Biochemist: Our target is a DUF2283 domain-containing protein, a small protein from a family whose function is not established. Its sequence, which may be one domain of the whole, is MRIKLDPESNALHIRFAERPIVESEEVTKGLILDFDDQGRVVGLEILNVSEQFSPEDLQSIQEERPSFNKQD

Biochemist: The binder is an antibody Fv, a VH paired with a VL, and it starts as VH: QVQLVESGGGLVKPGGSLRLSCAASGFTFSDYYMSWVRQAPGKGLEWVGRIKTKADSYTTDYAAPVKGRFTFSRDDSKNTLYLQMSSLKTEDTALYYCTTLDGIYDIFDDDSGYWGQGTLVTVSS VL: DIQMTQSPSSLSASVGDRVTITCRASQSVEMDLNWYQQKPGKAPKFLIYAAVLLAGGVPSRFRGSGSGTDFTLTISSLQPEDFATYYCQQGKSRPSTFGQGTKVEIK

Structural biologist: I number each chain sequentially as shown and mark the binder's chains H: and L:, so a residue without a prefix belongs to the target. Everything we discuss, structures and outcomes alike, is computed from predicted models of the binding interface, not measured.

Biochemist: What does the site look like?

Structural biologist: It combines the first strand, Arg2 to Asp6, the Pro7-Glu8 loop, a helical stretch from Pro55 to Glu64, and the tail after it. Greasy residues such as Ile3, Leu5, Leu58 and Ile61 sit among charged ones: Glu8 is acidic, Arg2 and Arg65 basic. In the starting model, CDR-H3 pairs backbone to backbone with Ile3 and Leu5, CDR-L2 lies on the helix, and H:Arg50 and L:Arg94 form salt bridges with Glu8.

Biochemist: The first candidate is H:Asp110Pro, late in CDR-H3. Does it reduce binding to the target?

Structural biologist: Yes, it is predicted to reduce it, so the starting design remains the current lead. Both Asp and Pro only graze Arg65, so the contacts don't explain the drop. Proline's rigidity may disturb the loop.

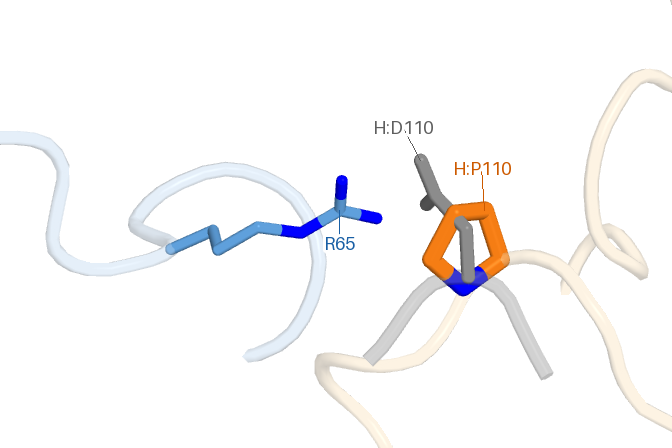
H:Asp110Pro near target Arg65, with the old side chain in gray, the new one in orange and the target in blue. Here and below, any dashes link polar atoms that lie close in one sampled model; the text goes by what most predictions agree on, which may be fewer bonds.

Biochemist: In CDR-L2, does L:Ala50Trp improve binding, or is it a liability?

Structural biologist: It improves predicted binding and becomes the current lead. Ala50 hardly reaches Leu5 and Pro7, whereas Trp50 packs against both, plus Asn10 and Ser50. A large aromatic probably covers this patch better than a methyl group. H:Lys52 also gains a salt bridge with Glu8, while L:Met31 gives up some packing.

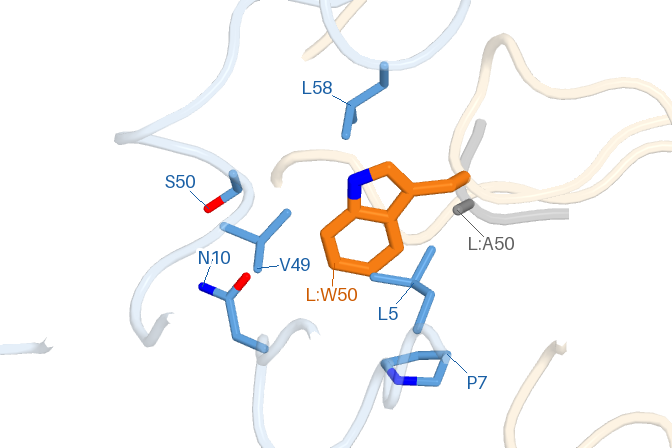
L:Ala50Trp beside target Leu5, Pro7, Asn10, Val49, Ser50 and Leu58.

Biochemist: Next is a triple, H:Asp106Gly/L:Leu53His/L:Ala55Tyr, in CDR-H3 and CDR-L2. Would it be considered an affinity-maturing change?

Structural biologist: No, it erodes predicted affinity badly, and the lead stands. The model gives no reliable placement, so there are no new contacts to read. Beforehand, Leu53 packs on Leu58, Gln59 and Gln62, Asp106 lightly touches Ile3 and Lys4, and Ala55 has no steady contact. Losing Leu53's greasy packing may matter, but the three mutations can't be separated.

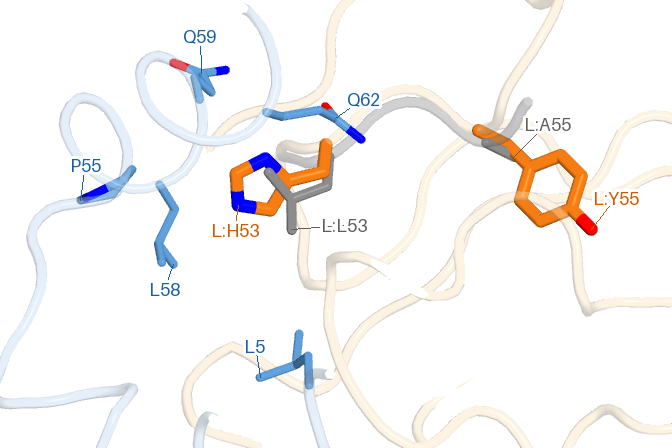
L:Leu53His and L:Ala55Tyr laid onto the earlier design's pose, near target Leu5, Pro55, Leu58, Gln59 and Gln62.

Biochemist: Does H:Ile107His, mid-CDR-H3, favour binding or disfavour it?

Structural biologist: Disfavours it, by prediction; the lead is unchanged. Ile107 pairs with Ile3 through the backbone and packs on Ile3, Leu5 and Gln62. His107 keeps all of that except Leu5. A polar ring is probably a poorer partner for this greasy strand.

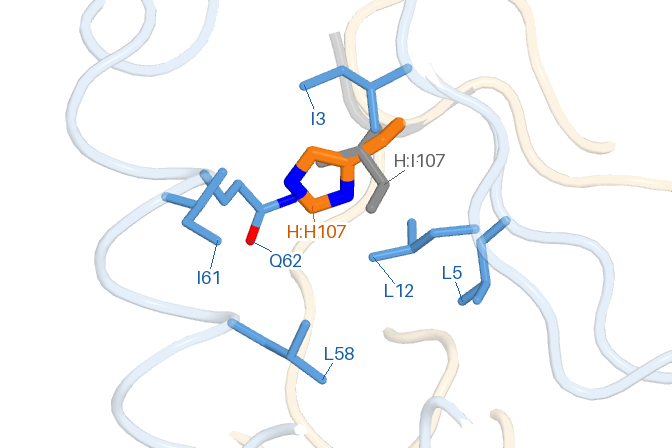
H:Ile107His near target Ile3, Leu5, Leu12, Leu58, Ile61 and Gln62.

Biochemist: Does H:Asp110Glu/L:Leu53Gly reduce binding?

Structural biologist: Yes, and the predicted loss is large, so we keep the lead. Asp110 now forms a salt bridge with Arg65; Glu110 has no steady contact, despite the same charge. Gly53 merely brushes Gln62, where Leu53 packs on Leu58, Gln59 and Gln62. Glycine has no side chain to fill that space, though the blame can't be divided between the two.

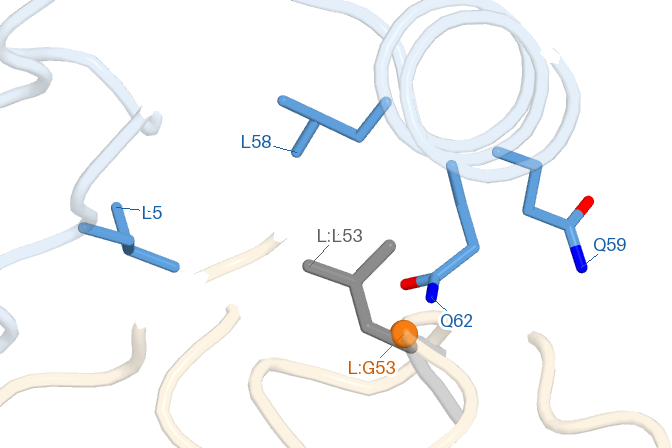
L:Leu53Gly near target Leu5, Leu58, Gln59 and Gln62.

Biochemist: Staying in CDR-H3, does H:Ile107Val/H:Asp110Ile improve binding, or is it a liability?

Structural biologist: It's a predicted liability, and the lead holds. Val107 keeps the backbone pairing and packing with Ile3 but loses Leu5. Ile110 has no steady contact, and being uncharged it cannot replace Asp110's salt bridge with Arg65. Either change could contribute.

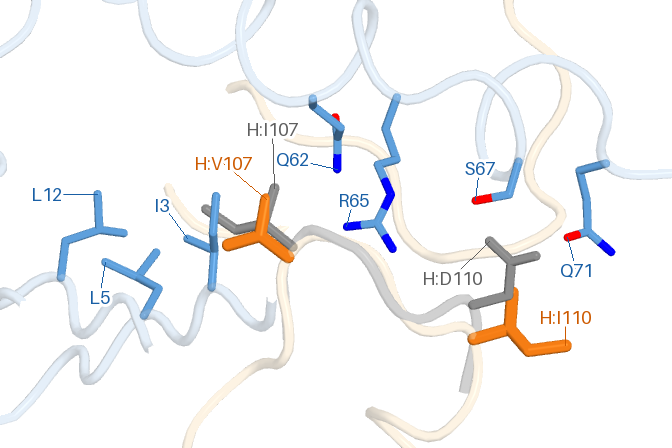
H:Ile107Val and H:Asp110Ile near target Ile3, Leu5, Leu12, Gln62, Arg65, Ser67 and Gln71.

Biochemist: What about the neighbouring H:Asp109Ser? Would that be affinity-maturing?

Structural biologist: No, predicted affinity stays flat, and the lead is retained. Asp109 has no steady target contact and Ser109 only skims Arg65, so the position probably tolerates a small polar residue.

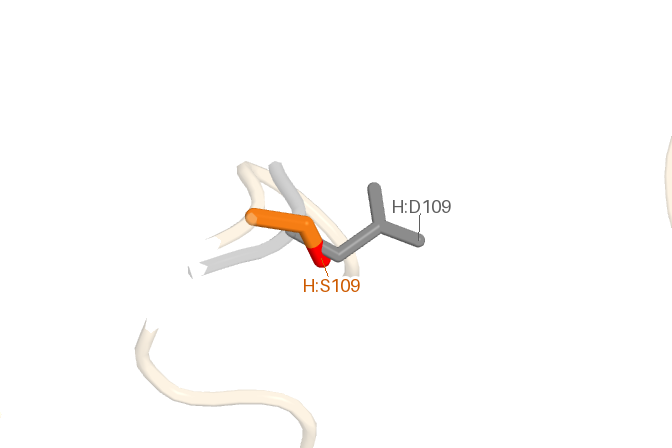
H:Asp109Ser, with no target residue close enough to be drawn.

Biochemist: Now H:Phe108Gln/L:Val52Thr/L:Leu54Phe, one mutation in CDR-H3 and two in CDR-L2. Does it favour binding or disfavour it?

Structural biologist: Favours it, in the predictions, and the triple joins L:Trp50 in the current lead. Phe108 packs on Met1, Ile3, Glu64 and Arg65; Gln108 packs on Ile3 and Ile61. Thr52 keeps its packing on Pro55 and its backbone hydrogen bond to Gln59, but not its packing on Gln59. Residue 54 bonds to Gln62 through its backbone, and with Phe there it also reaches Arg65. A polar Gln may suit the charged surroundings, but the gain belongs to the set.

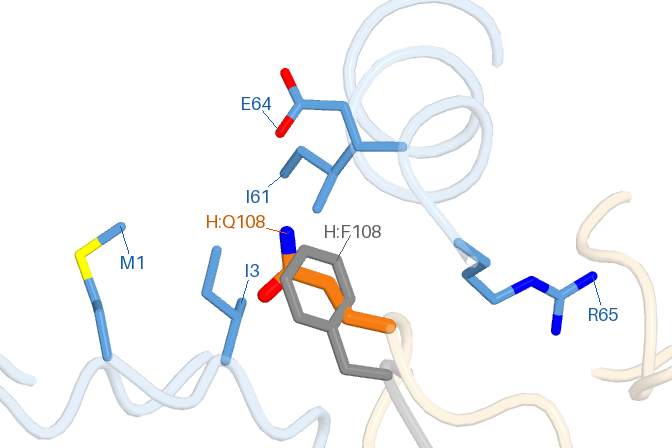
H:Phe108Gln near target Met1, Ile3, Ile61, Glu64 and Arg65.

Biochemist: With that lead, does L:Trp50Tyr reduce binding?

Structural biologist: Yes, it is predicted to reduce it, so Trp50 stays. Tyr50 still packs on Leu5 and Pro7 and adds Leu58, but loses Asn10 and Ser50. The smaller aromatic probably covers less of the patch.

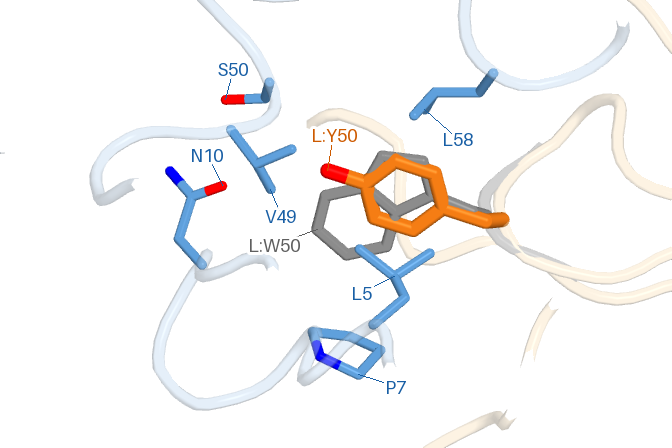
L:Trp50Tyr near target Leu5, Pro7, Asn10, Val49, Ser50 and Leu58.

Biochemist: Does H:Ile107Leu/L:Ala55Asp improve binding, or is it a liability?

Structural biologist: It improves predicted binding, and the pair becomes the current lead. Leu107 keeps the backbone pairing with Ile3 and the packing on Ile61, while its side chain trades Ile3 for Leu5. Nearby, H:Asp106 gains a salt bridge with Arg2, and H:Gln108 a hydrogen bond to Glu64. Residue 55 barely meets Arg65 either way. Leucine's different shape may suit the strand, but Asp55's share is unresolved.

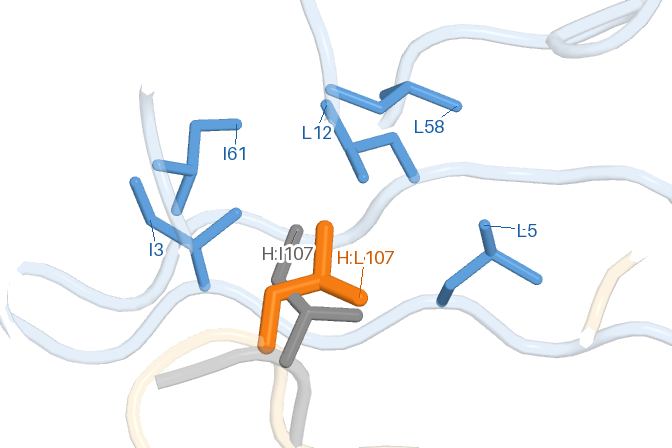
H:Ile107Leu near target Ile3, Leu5, Leu12, Leu58 and Ile61.

Biochemist: Would H:Gln108Phe, which restores the original aromatic, be considered affinity-maturing here?

Structural biologist: No, it erodes predicted affinity, so Gln108 is kept. Gln108 packs on Arg2 and Ile3, and its side chain hydrogen-bonds to Ile3's backbone and to Glu64. Phe108 packs more widely, on Ile3, Ile61, Glu64 and Arg65, but its side chain can't make those hydrogen bonds. H:Asp106 also loses its salt bridge with Arg2, and H:Asp110 its contacts with Pro66 and Ser67.

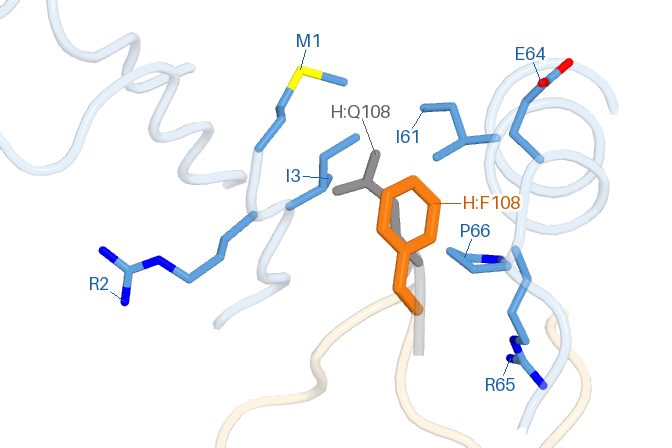
H:Gln108Phe near target Met1, Arg2, Ile3, Ile61, Glu64, Arg65 and Pro66.

Biochemist: In CDR-L2, does L:Thr52Phe favour binding or disfavour it?

Structural biologist: Neither, it seems; the prediction is level and Thr52 remains in the lead. Phe52 retains the packing on Pro55 and the backbone hydrogen bond to Gln59, and adds packing on Leu58 and Gln59. The contacts don't show why that extra packing brings no gain.

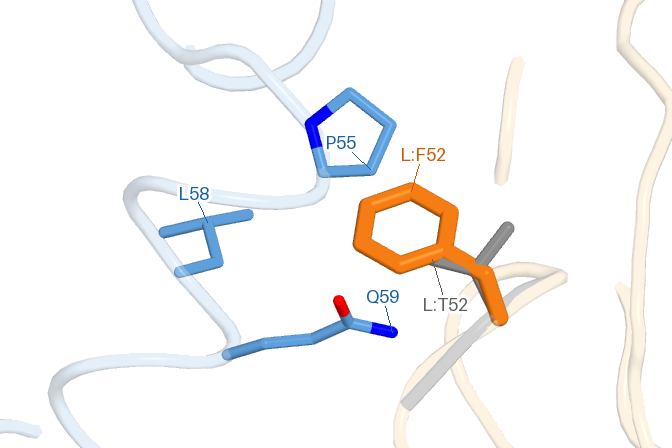
L:Thr52Phe near target Pro55, Leu58 and Gln59.

Biochemist: Does H:Gln108Phe/L:Asp32Asn/L:Thr52Asp, reaching into CDR-L1 as well, reduce binding?

Structural biologist: Yes, sharply, according to the predictions, and the lead survives. There is no trustworthy pose to interpret. Phe108 was already unfavourable alone, so it may contribute. Asp32 only lightly touches Pro7 and Glu8, and the shares of Asn32 and Asp52 remain unknown.

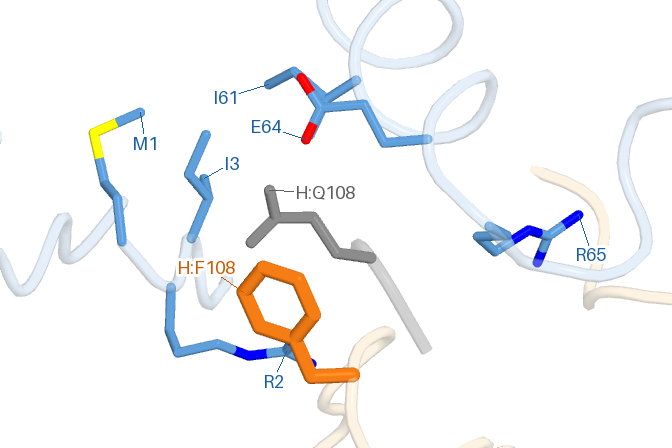
H:Gln108Phe laid onto the earlier design's pose, near target Met1, Arg2, Ile3, Ile61, Glu64 and Arg65.

Biochemist: Does L:Asp32Ser/L:Phe54Leu improve binding, or is it a liability?

Structural biologist: Neither; it's predicted to be neutral, and the lead isn't replaced. Leu54 keeps both backbone hydrogen bonds, to Gln62 and Arg65, and Ser32 packs on Pro7. L:Lys92 gains a hydrogen bond to Glu8's backbone, while H:Lys52 loses its salt bridge with Glu8. Those changes may offset each other.

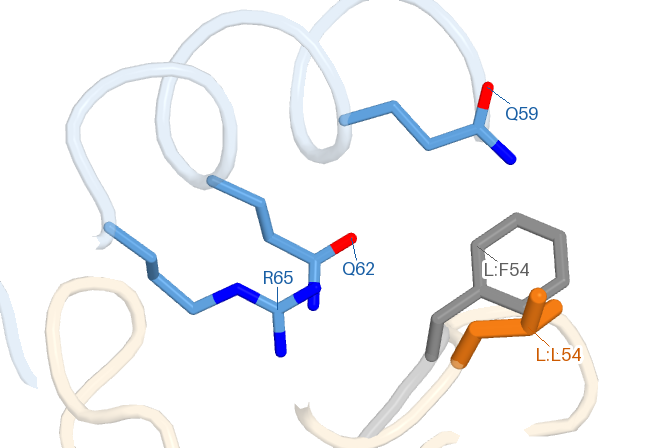
L:Phe54Leu near target Gln59, Gln62 and Arg65.

Biochemist: Would H:Asp106Tyr/L:Arg94Asn, in CDR-H3 and CDR-L3, mature affinity?

Structural biologist: No, predicted affinity stays flat, and the lead is kept. Tyr106 loses the salt bridge with Arg2 but packs on Arg2 and Lys4. Asn94, being uncharged, gives up the salt bridge with Glu8. Tyr106's packing may compensate, though the pair can't show that.

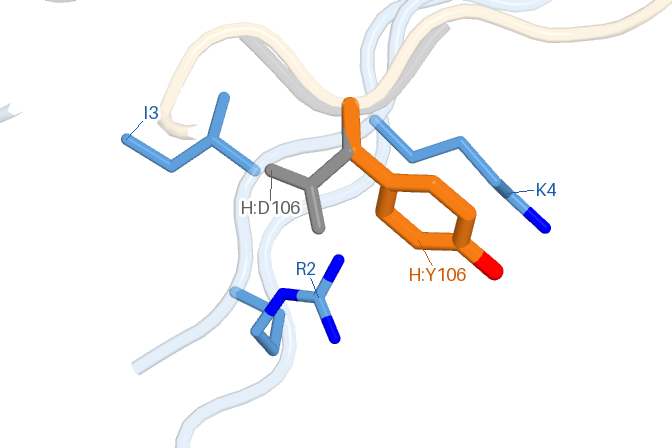
H:Asp106Tyr near target Arg2, Ile3 and Lys4.

Biochemist: Does H:Leu107Val/L:Phe54Leu favour binding or disfavour it?

Structural biologist: Strongly disfavours it, by prediction, so Leu107 and Phe54 stay. Val107 keeps the backbone pairing with Ile3 but swaps packing on Leu5 and Ile61 for Ile3, Lys4 and Gln62. H:Asp106 loses its salt bridge with Arg2, and Leu54 its bond to Arg65. Phe54Leu was tolerated in an earlier pair, so suspicion falls on the shorter Val107, without proof.

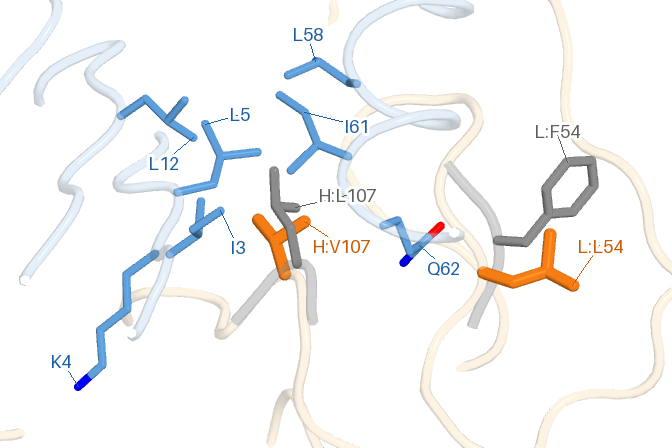
H:Leu107Val and L:Phe54Leu near target Ile3, Lys4, Leu5, Leu12, Leu58, Ile61 and Gln62.

Biochemist: And H:Asp106Glu/H:Leu107Asp, side by side in CDR-H3: does it reduce binding?

Structural biologist: Yes, the predicted reduction is large, and the lead stands. No dependable pose emerges. Asp107 would put a charge where Leu107 packs on Leu5 and Ile61, a likely problem, but Glu106's effect can't be isolated.

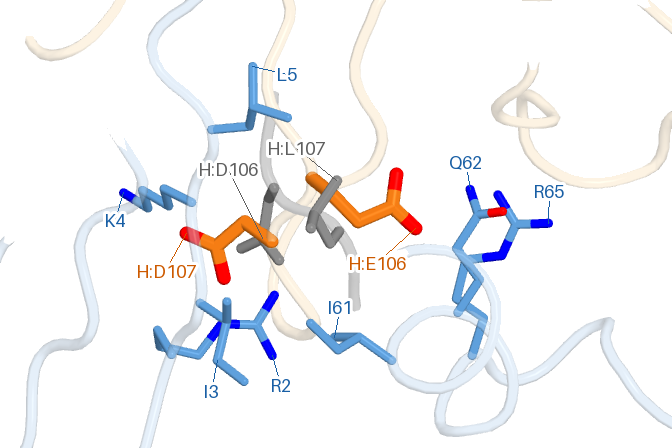
H:Asp106Glu and H:Leu107Asp laid onto the earlier design's pose, near target Arg2, Ile3, Lys4, Leu5, Ile61, Gln62 and Arg65.

Biochemist: So which design finishes best?

Structural biologist: The one carrying H:Ile107Leu/H:Phe108Gln and L:Ala50Trp/L:Val52Thr/L:Leu54Phe/L:Ala55Asp. It is predicted to be far better than the start, with moderate confidence in its interface. Its sequence is VH: QVQLVESGGGLVKPGGSLRLSCAASGFTFSDYYMSWVRQAPGKGLEWVGRIKTKADSYTTDYAAPVKGRFTFSRDDSKNTLYLQMSSLKTEDTALYYCTTLDGIYDLQDDDSGYWGQGTLVTVSS VL: DIQMTQSPSSLSASVGDRVTITCRASQSVEMDLNWYQQKPGKAPKFLIYWATLFDGGVPSRFRGSGSGTDFTLTISSLQPEDFATYYCQQGKSRPSTFGQGTKVEIK

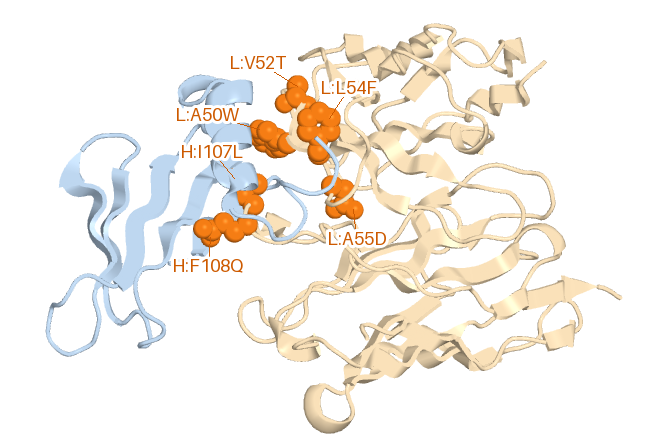
The whole final complex, target in pale blue and binder in pale orange, with the side chains that differ from the start as orange spheres.

Biochemist: What does this target want from a binder?

Structural biologist: The predictions favour a large aromatic at L:50, with Trp ahead of both Ala and Tyr, to cover Leu5, Pro7, Asn10 and Ser50. At H:107 they favour a full-sized aliphatic, to pack by Leu5 and Ile61 while the backbone pairs with Ile3. His is worse there, and Val and Asp appear only in losing pairs. At H:108 they favour Gln, which can hydrogen-bond, over Phe.

Biochemist: And the charges?

Structural biologist: Basic residues at H:50 and H:52 suit Glu8; L:Arg94 does too, but a pair that removes it holds level. Asp at H:110 suits the Arg65-Ser67 tail, and every design that replaces it does worse, twice alongside another mutation. At H:106, Asp can pair with Arg2, though Tyr is tolerated in a pair.

Biochemist: What about the rest of CDR-L2?

Structural biologist: Keep Leu at L:53 against the helix: His and Gly appear only in designs that fall badly, though never alone. L:52 accepts Thr or Phe, and L:54 appears flexible, since its listed contacts run through the backbone. Above all, avoid putting polar or charged groups against the greasy strand, or trimming the side chains that cover it.